The target is the chemotaxis protein CheW from Geothrix: MSESRLLLHARAAGRAFLLPVSELREVVPGSPVTPIPSGPPGIQGVVLHHGEFLPVLDWGVVGGDSDHAAPPAVLAVLRPRLGLPLEGLAGTVEAPEGGLNDPPAEDAWGPILAGLCRLENQDLPVLDPDRLLALLHRLRKAR

The starting design is a 74-residue minibinder: SNKLPAEDMDYKVLKAYFKLALKGHKMMIGLAGYDEVQEEDLFLFFKGFLINQGFAVKNYKKFYKLFKRLFKEN

The predicted pose of the binder on its target:
Amino acid sequence: MSESRLLLHARAAGRAFLLPVSELREVVPGSPVTPIPSGPPGIQGVVLHHGEFLPVLDWGVVGGDSDHAAPPAVLAVLRPRLGLPLEGLAGTVEAPEGGLNDPPAEDAWGPILAGLCRLENQDLPVLDPDRLLALLHRLRKAR
Amino acid sequence: SNKLPAEDMDYKVLKAYFKLALKGHKMMIGLAGYDEVQEEDLFLFFKGFLINQGFAVKNYKKFYKLFKRLFKEN
């Protein structure tokens, strides 16, 4: 039974962020991503995960670097089988009892965030996997 | 380097990799809204997949002939 209040503290696209642990299947070492010619927008490529291909997010969807010359250090596998390539992990934290603050309107991550979580002396974005999947579906339709 | 050339792999093993690559490629382009696998795209994906599995492609002509055979058979 996963803790509904636990957040994974991670880095991706040069940014520290939080990801609800309840939305994860697992976190594994990264491996080389195989690009998909004519693949869906917002997907960098695939990795082999438990004998099946797993799509890997392209952080370019929120303004991240699209140069994928090196394998990610870590891969976070979401419950709806999508791999998030991570630069690193900094552990877990517990979500505060209060709500989340709105991100600035100009935040490139805004479309995929649940909000900002105040931790000690900084605000960290909290990723909403449902919003991320919705963005990817919108990108597919806009083609 | 020390990597086994994909074109020297036992054909039955290479075919198993090909079937996996074809299945995965079809699934992913289907998500992108395409119904047909284009031969050139599959070749690029298959080659990239094998390189990421730790193989090399040293004799391109030999590898391409094997790919054409696999594509025709499947």
């Amino acid at each position: 039974m996963s803790e509904s209040r636990l957040l994974l503290h991670a880095r991706a696209a040069g940014r520290a962020f939080l990801l609800p642990v309840s939305e994860l299947r697992e976190v594994v070492p990264g491996s080389p991503v195989t690009p998909i010619p004519s693949g869906p927008p917002g997907i960098q490529g695939v990795v082999l995960h438990h004998g099946e291909f797993l799509p890997v997010l392209d952080w370019g969807v929120v303004g991240g670097d699209s140069d994928h010359a090196a394998p990610p250090a870590v891969l976070a596998v979401l419950r709806p089988r999508l791999g998030l390539p991570l630069e690193g992990l900094a552990g877990t934290v517990e979500a505060p009892e209060g709500g989340l603050n709105d991100p600035p309107a100009e935040d490139a991550w805004g479309p995929i965030l649940a909000g900002l979580c105040r931790l000690e002396n900084q605000d960290l974005p909290v990723l909403d996997p449902d919003r991320l999947l919705a963005l990817l579906h919108r990108l597919r339709k806009a083609r | 380097s020390n990597k086994l050339p994909a074109e020297d792999m036992d054909y039955k093993v290479l075919k198993a990799y090909f079937k996996l690559a074809l299945k995965g490629h079809k699934m992913m382009i289907g998500l992108a809204g395409y119904d047909e696998v284009q031969e050139e795209d599959l070749f690029l994906f298959f080659k990239g997949f094998l390189i990421n599995q730790g193989f090399a492609v040293k004799n391109y002509k030999k590898f391409y002939k094997l790919f054409k055979r696999l594509f025709k058979e499947n």

The site on CheW combines a proline-rich loop, running from Pro32 to Pro40, with a hydrophobic strand surface made of Val46, Leu48, Phe53 and Pro55. The target's Arg140 and Arg143 lie nearby. The binder faces this site with two helices and the loop between them.

All structures and outcomes here are computed predictions, not measurements. Each trial makes one or two swaps in the parent, the best design so far, and only a variant that beats the parent replaces it.

Trial 1 makes F45P, and the prediction is greatly impaired binding. In the parent, Phe45 reaches from helix 2 to the target's Thr34, Ile36, Val46 and Phe53, bridging loop and strands. With proline, the binder has no reliable placement, probably because the swap both removes that bridge and disturbs the helix.

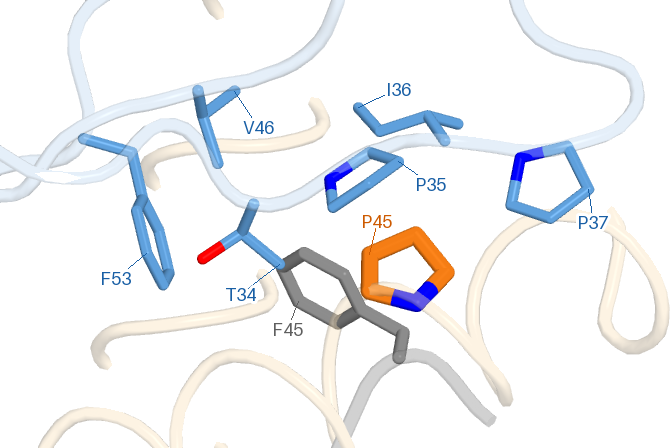
F45P near CheW's Ile36, Val46 and Phe53, with the old side chain gray, the new one orange and target residues blue. These views use one predicted model apiece and draw its polar contacts as dashes; a bond that most other predictions lack is treated as absent in the text.

Trial 2, L20E, is computed to be highly unfavorable. Leu20 on helix 1 rests against the target's Phe53, whereas the glutamate variant yields no dependable complex. Burying a charge against an aromatic ring is likely to be costly.

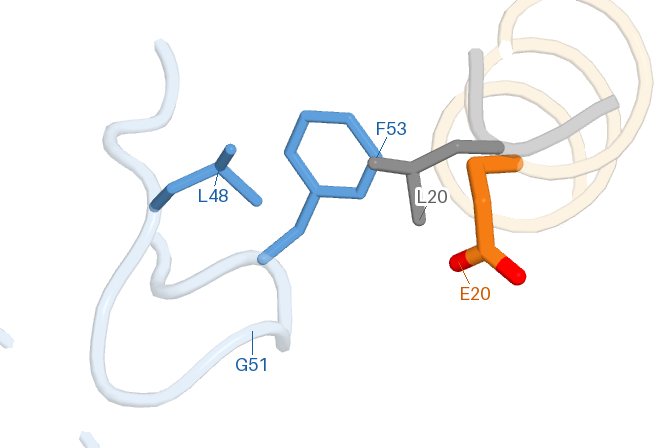
L20E beside CheW's Leu48, Gly51 and Phe53.

Trial 3 pairs G24K with M27S, making the predicted interaction much weaker than the parent's. Both original residues, on helix 1, only graze the target's Phe53, and the variant's placement is uncertain. Lysine may crowd the interface, but the two effects cannot be separated.

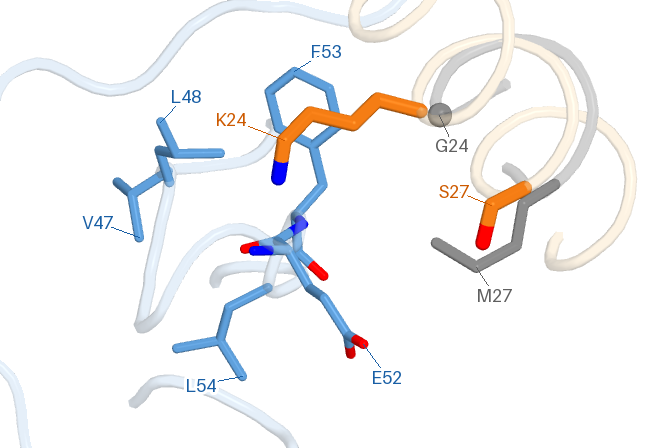
G24K and M27S laid onto the parent's pose, near CheW's Glu52, Phe53 and Leu54.

Trial 4 combines L31A and L44I, leaving modelled binding about the same, so the parent stays. Leu31 on helix 1 makes a backbone hydrogen bond to the target's Arg140, while alanine just brushes Arg140 and Pro40. On helix 2, isoleucine takes over Leu44's contact with the target's Pro37. Both positions appear to allow some variation.

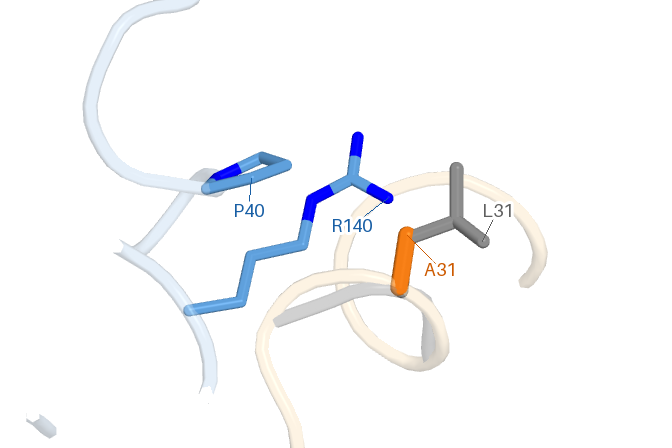
L31A beside CheW's Pro40 and Arg140.

In trial 5, M28S is expected to make binding far weaker. Met28 extends from helix 1 among the target's Ile36, Pro40, Val46 and Pro55. Serine gives no convincing complex, presumably because a short, polar side chain leaves this greasy hollow empty.

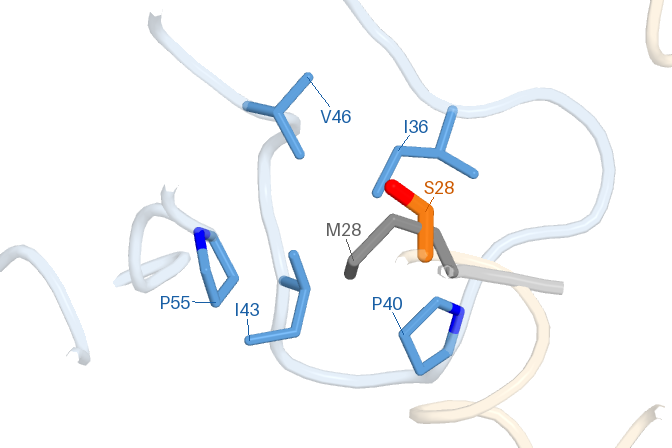
M28S among CheW's Ile36, Pro40, Val46 and Pro55.

Trial 6 makes D41Q and N52V, and predicted binding is severely impaired. On the parent's helix 2, Asp41 touches the target's Pro37 and hydrogen-bonds to Ser38, while Asn52 touches Pro32 and bonds to Thr34 and the Val33 backbone. The variant cannot be placed reliably. Glutamine removes a charge and valine's side chain cannot hydrogen-bond, so either swap could be responsible.

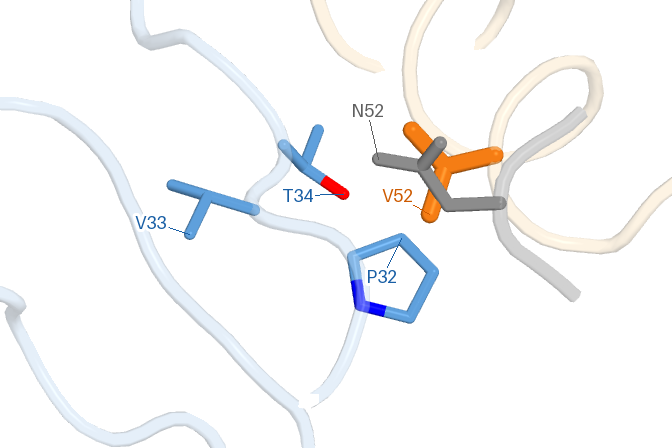
N52V beside CheW's Pro32, Val33 and Thr34.

Trial 7, L4M with G48D, is computed to be favorable, and both swaps enter the parent. Binder position 4 lies in a loop, without lasting target contact before or after. On helix 2, Gly48 skims the target's Thr34, and aspartate also reaches Pro35. Replacing glycine may steady the helix, but these light contacts explain little, and neither swap is tested alone.

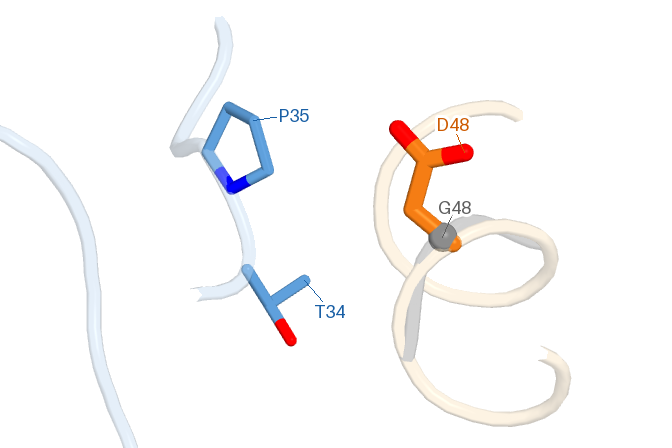
G48D beside CheW's Thr34 and Pro35.

Trial 8 pairs L20I with N52I, making the modelled interaction much weaker than the parent's. Ile20 keeps the target's Phe53 but loses Leu48, which leucine reaches in this parent. Ile52 lies against the target's Pro32 and Thr34 without asparagine's hydrogen bond to Thr34. The binder's Leu31 also trades contact with Pro40 for a backbone bond to Arg140. Lost packing, lost polar bonding or both may account for the drop.

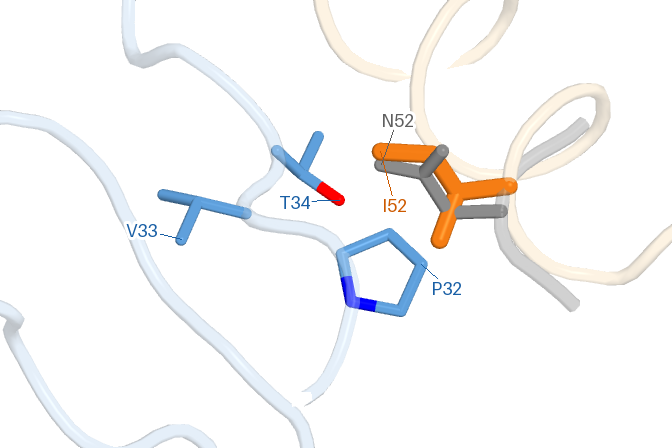
N52I beside CheW's Pro32, Val33 and Thr34.

In trial 9, Y34K increases predicted binding and is carried forward. This residue sits in the loop between the two helices, where tyrosine and lysine both lean on the target's Ser38. The starting design's hydrogen bond from Tyr34 to the target's Arg143 is already absent in the parent. The contacts do not explain the gain.

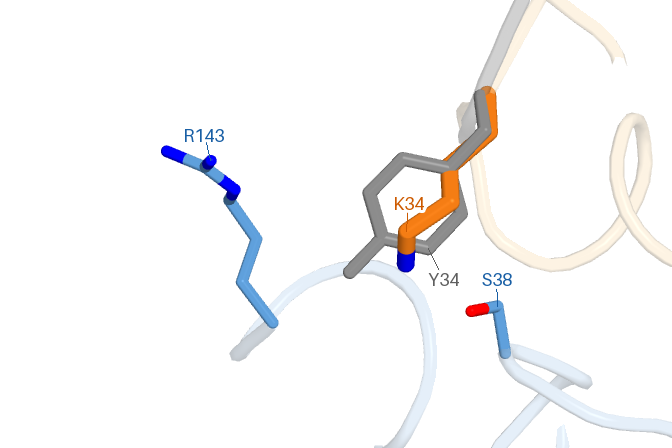
Y34K near CheW's Ser38 and Arg143.

In trial 10, A32P is expected to weaken binding sharply. Ala32 on helix 1 fits against the target's Gly39 and Pro40. Proline holds neither contact, and the binder's Lys34 loses Ser38 as well, which suggests a distortion spreading from the helix into the loop.

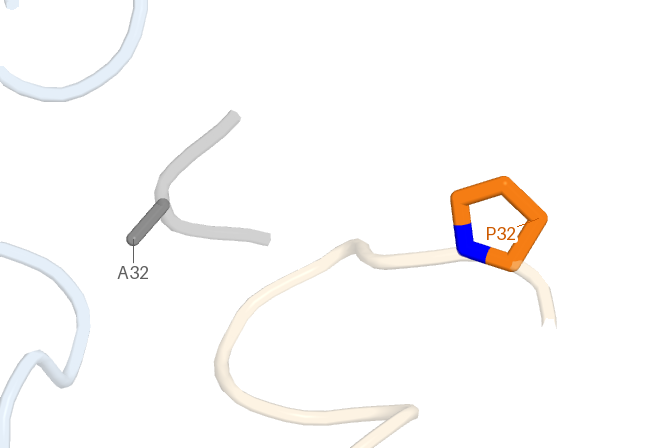
A32P, with the old binder laid onto the new pose.

Trial 11 makes G24N, and the prediction is greatly impaired binding. Gly24 lies just within reach of the target's Phe53, and asparagine leaves the binder without a trustworthy placement. This single swap suggests that a glycine with little contact can still matter, by letting a helix approach closely.

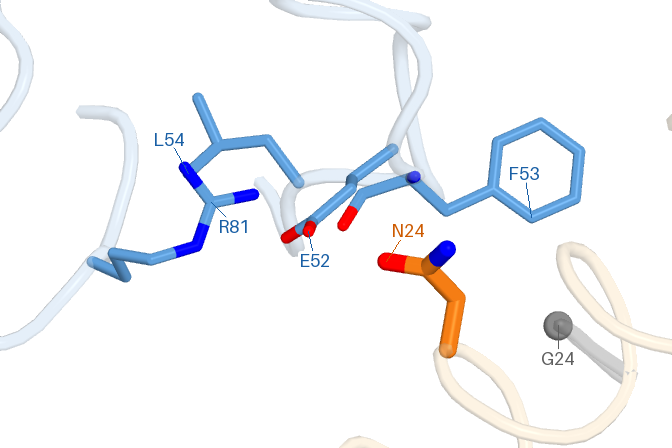
G24N near CheW's Glu52, Phe53, Leu54 and Arg81.

Trial 12, A21F, is computed to be strongly unfavorable. Ala21 on helix 1 also lightly touches the target's Phe53, and phenylalanine gives no credible complex. Aromatic rings often pair well, but there seems to be no room for another here.

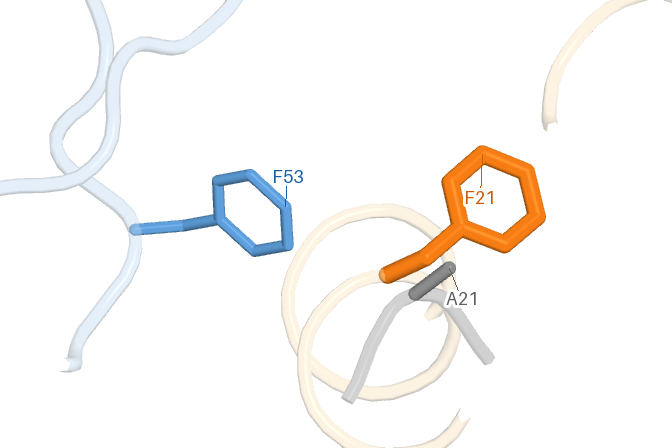
A21F beside CheW's Phe53.

In trial 13, F49Y makes the predicted interaction far weaker than the parent's. Phe49 on helix 2 covers the target's Leu48 and Phe53. Tyrosine keeps only Phe53, and the binder's Leu20 loses Leu48 too. One added hydroxyl may be enough to unsettle this hydrophobic cluster.

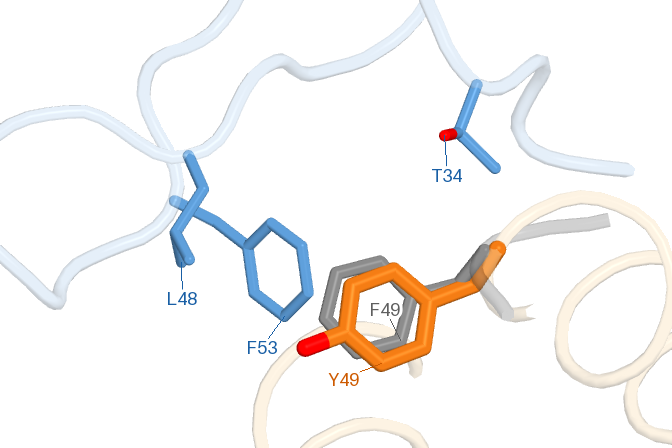
F49Y near CheW's Thr34, Leu48 and Phe53.

Trial 14 combines L20F and F45W, greatly decreasing modelled binding. In the parent, Leu20 meets the target's Leu48 and Phe53, while Phe45 spans Thr34, Ile36, Pro37, Val46 and Phe53. No reliable arrangement emerges for the variant. Both replacements are hydrophobic but larger, so overpacking at either position is plausible.

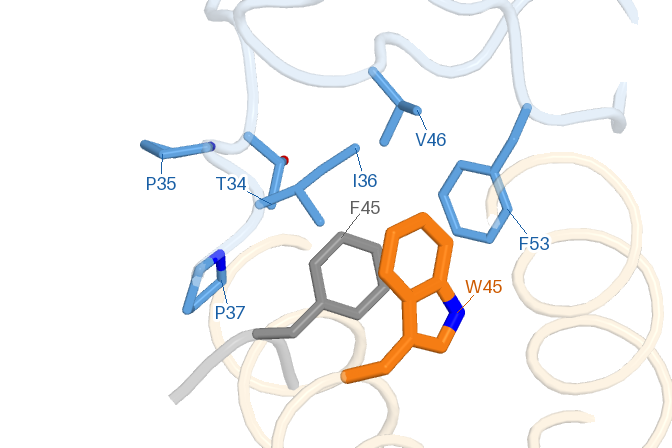
F45W among CheW's Thr34, Ile36, Pro37, Val46 and Phe53.

In trial 15, H25Y is expected to make binding stronger, and it joins the parent. His25 on helix 1 only grazes the target's Ile36 and Pro37. Tyrosine settles against both and hydrogen-bonds to the Pro37 backbone, while the binder's Lys34 gains a bond to the Ser38 backbone. A ring tipped with a hydroxyl seems well suited to a loop offering both nonpolar side chains and exposed backbone.

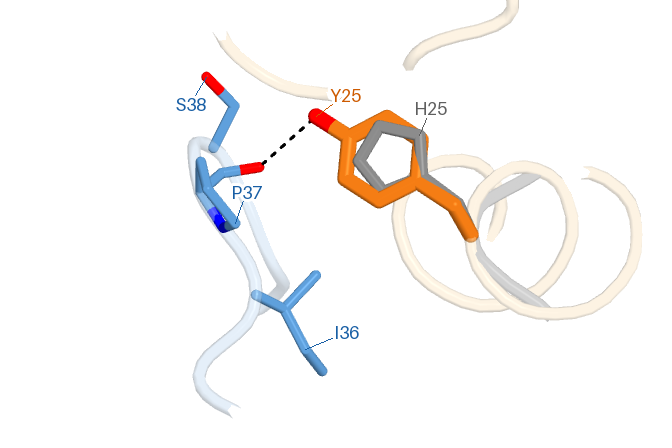
H25Y beside CheW's Ile36, Pro37 and Ser38.

Trial 16 makes Y25L and D41I, and predicted binding is severely impaired. The parent's Tyr25 and Asp41 both touch the target's Pro37, and they hydrogen-bond to its backbone and to Ser38, respectively. Neither new side chain can make such bonds, which may explain why the variant has no dependable placement, although neither swap can be singled out.

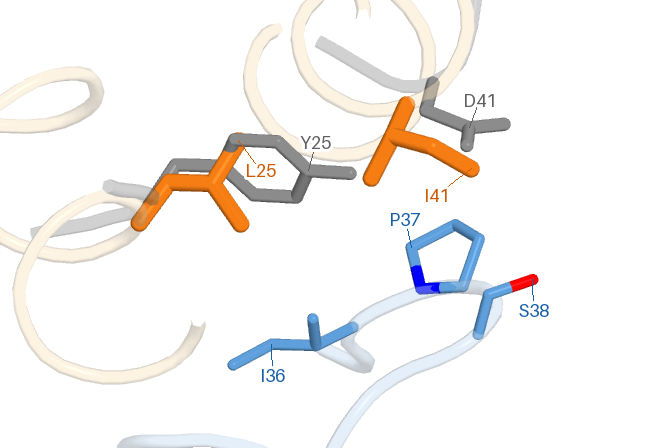
Y25L and D41I near CheW's Ile36, Pro37 and Ser38.

The best design overall comes from trial 15. It carries L4M, H25Y, Y34K and G48D, and is predicted to bind far better than the start: SNKMPAEDMDYKVLKAYFKLALKGYKMMIGLAGKDEVQEEDLFLFFKDFLINQGFAVKNYKKFYKLFKRLFKEN

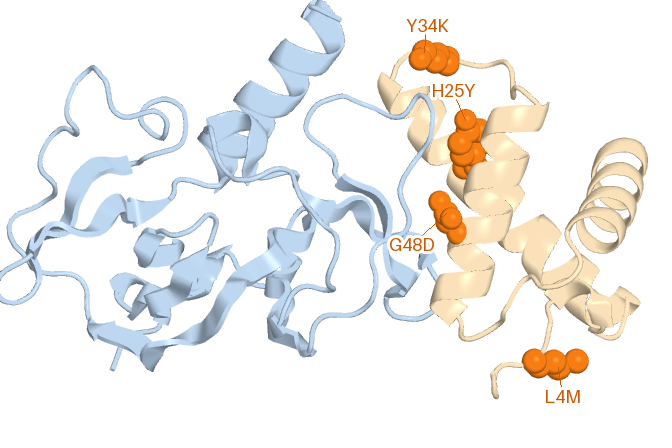
The whole final complex, with CheW pale blue, the binder pale orange and the side chains that differ from the start as orange spheres.

Against CheW, the predictions favor a closely fitted hydrophobic center. The binder's Leu20 and Phe49 cover the target's Leu48 and Phe53, while Met28 and Phe45 link the target's Ile36 to its strand surface. Small residues are preferred at binder positions 21 and 24, facing Phe53, and alanine suits position 32, facing Gly39 and Pro40.

Along the target's loop, the predictions favor side chains that both pack and hydrogen-bond: the binder's Tyr25 at Pro37, Lys34 and Asp41 at Ser38, and Asn52 along Pro32 to Thr34. The binder's Asp48 rests against Pro35 in the final complex, though its own contribution is unresolved, and positions 31 and 44 appear more forgiving. The changes to avoid are proline in the contacting helices, polar groups or extra bulk in the hydrophobic center, and nonpolar replacements for the residues that bond to the target's loop.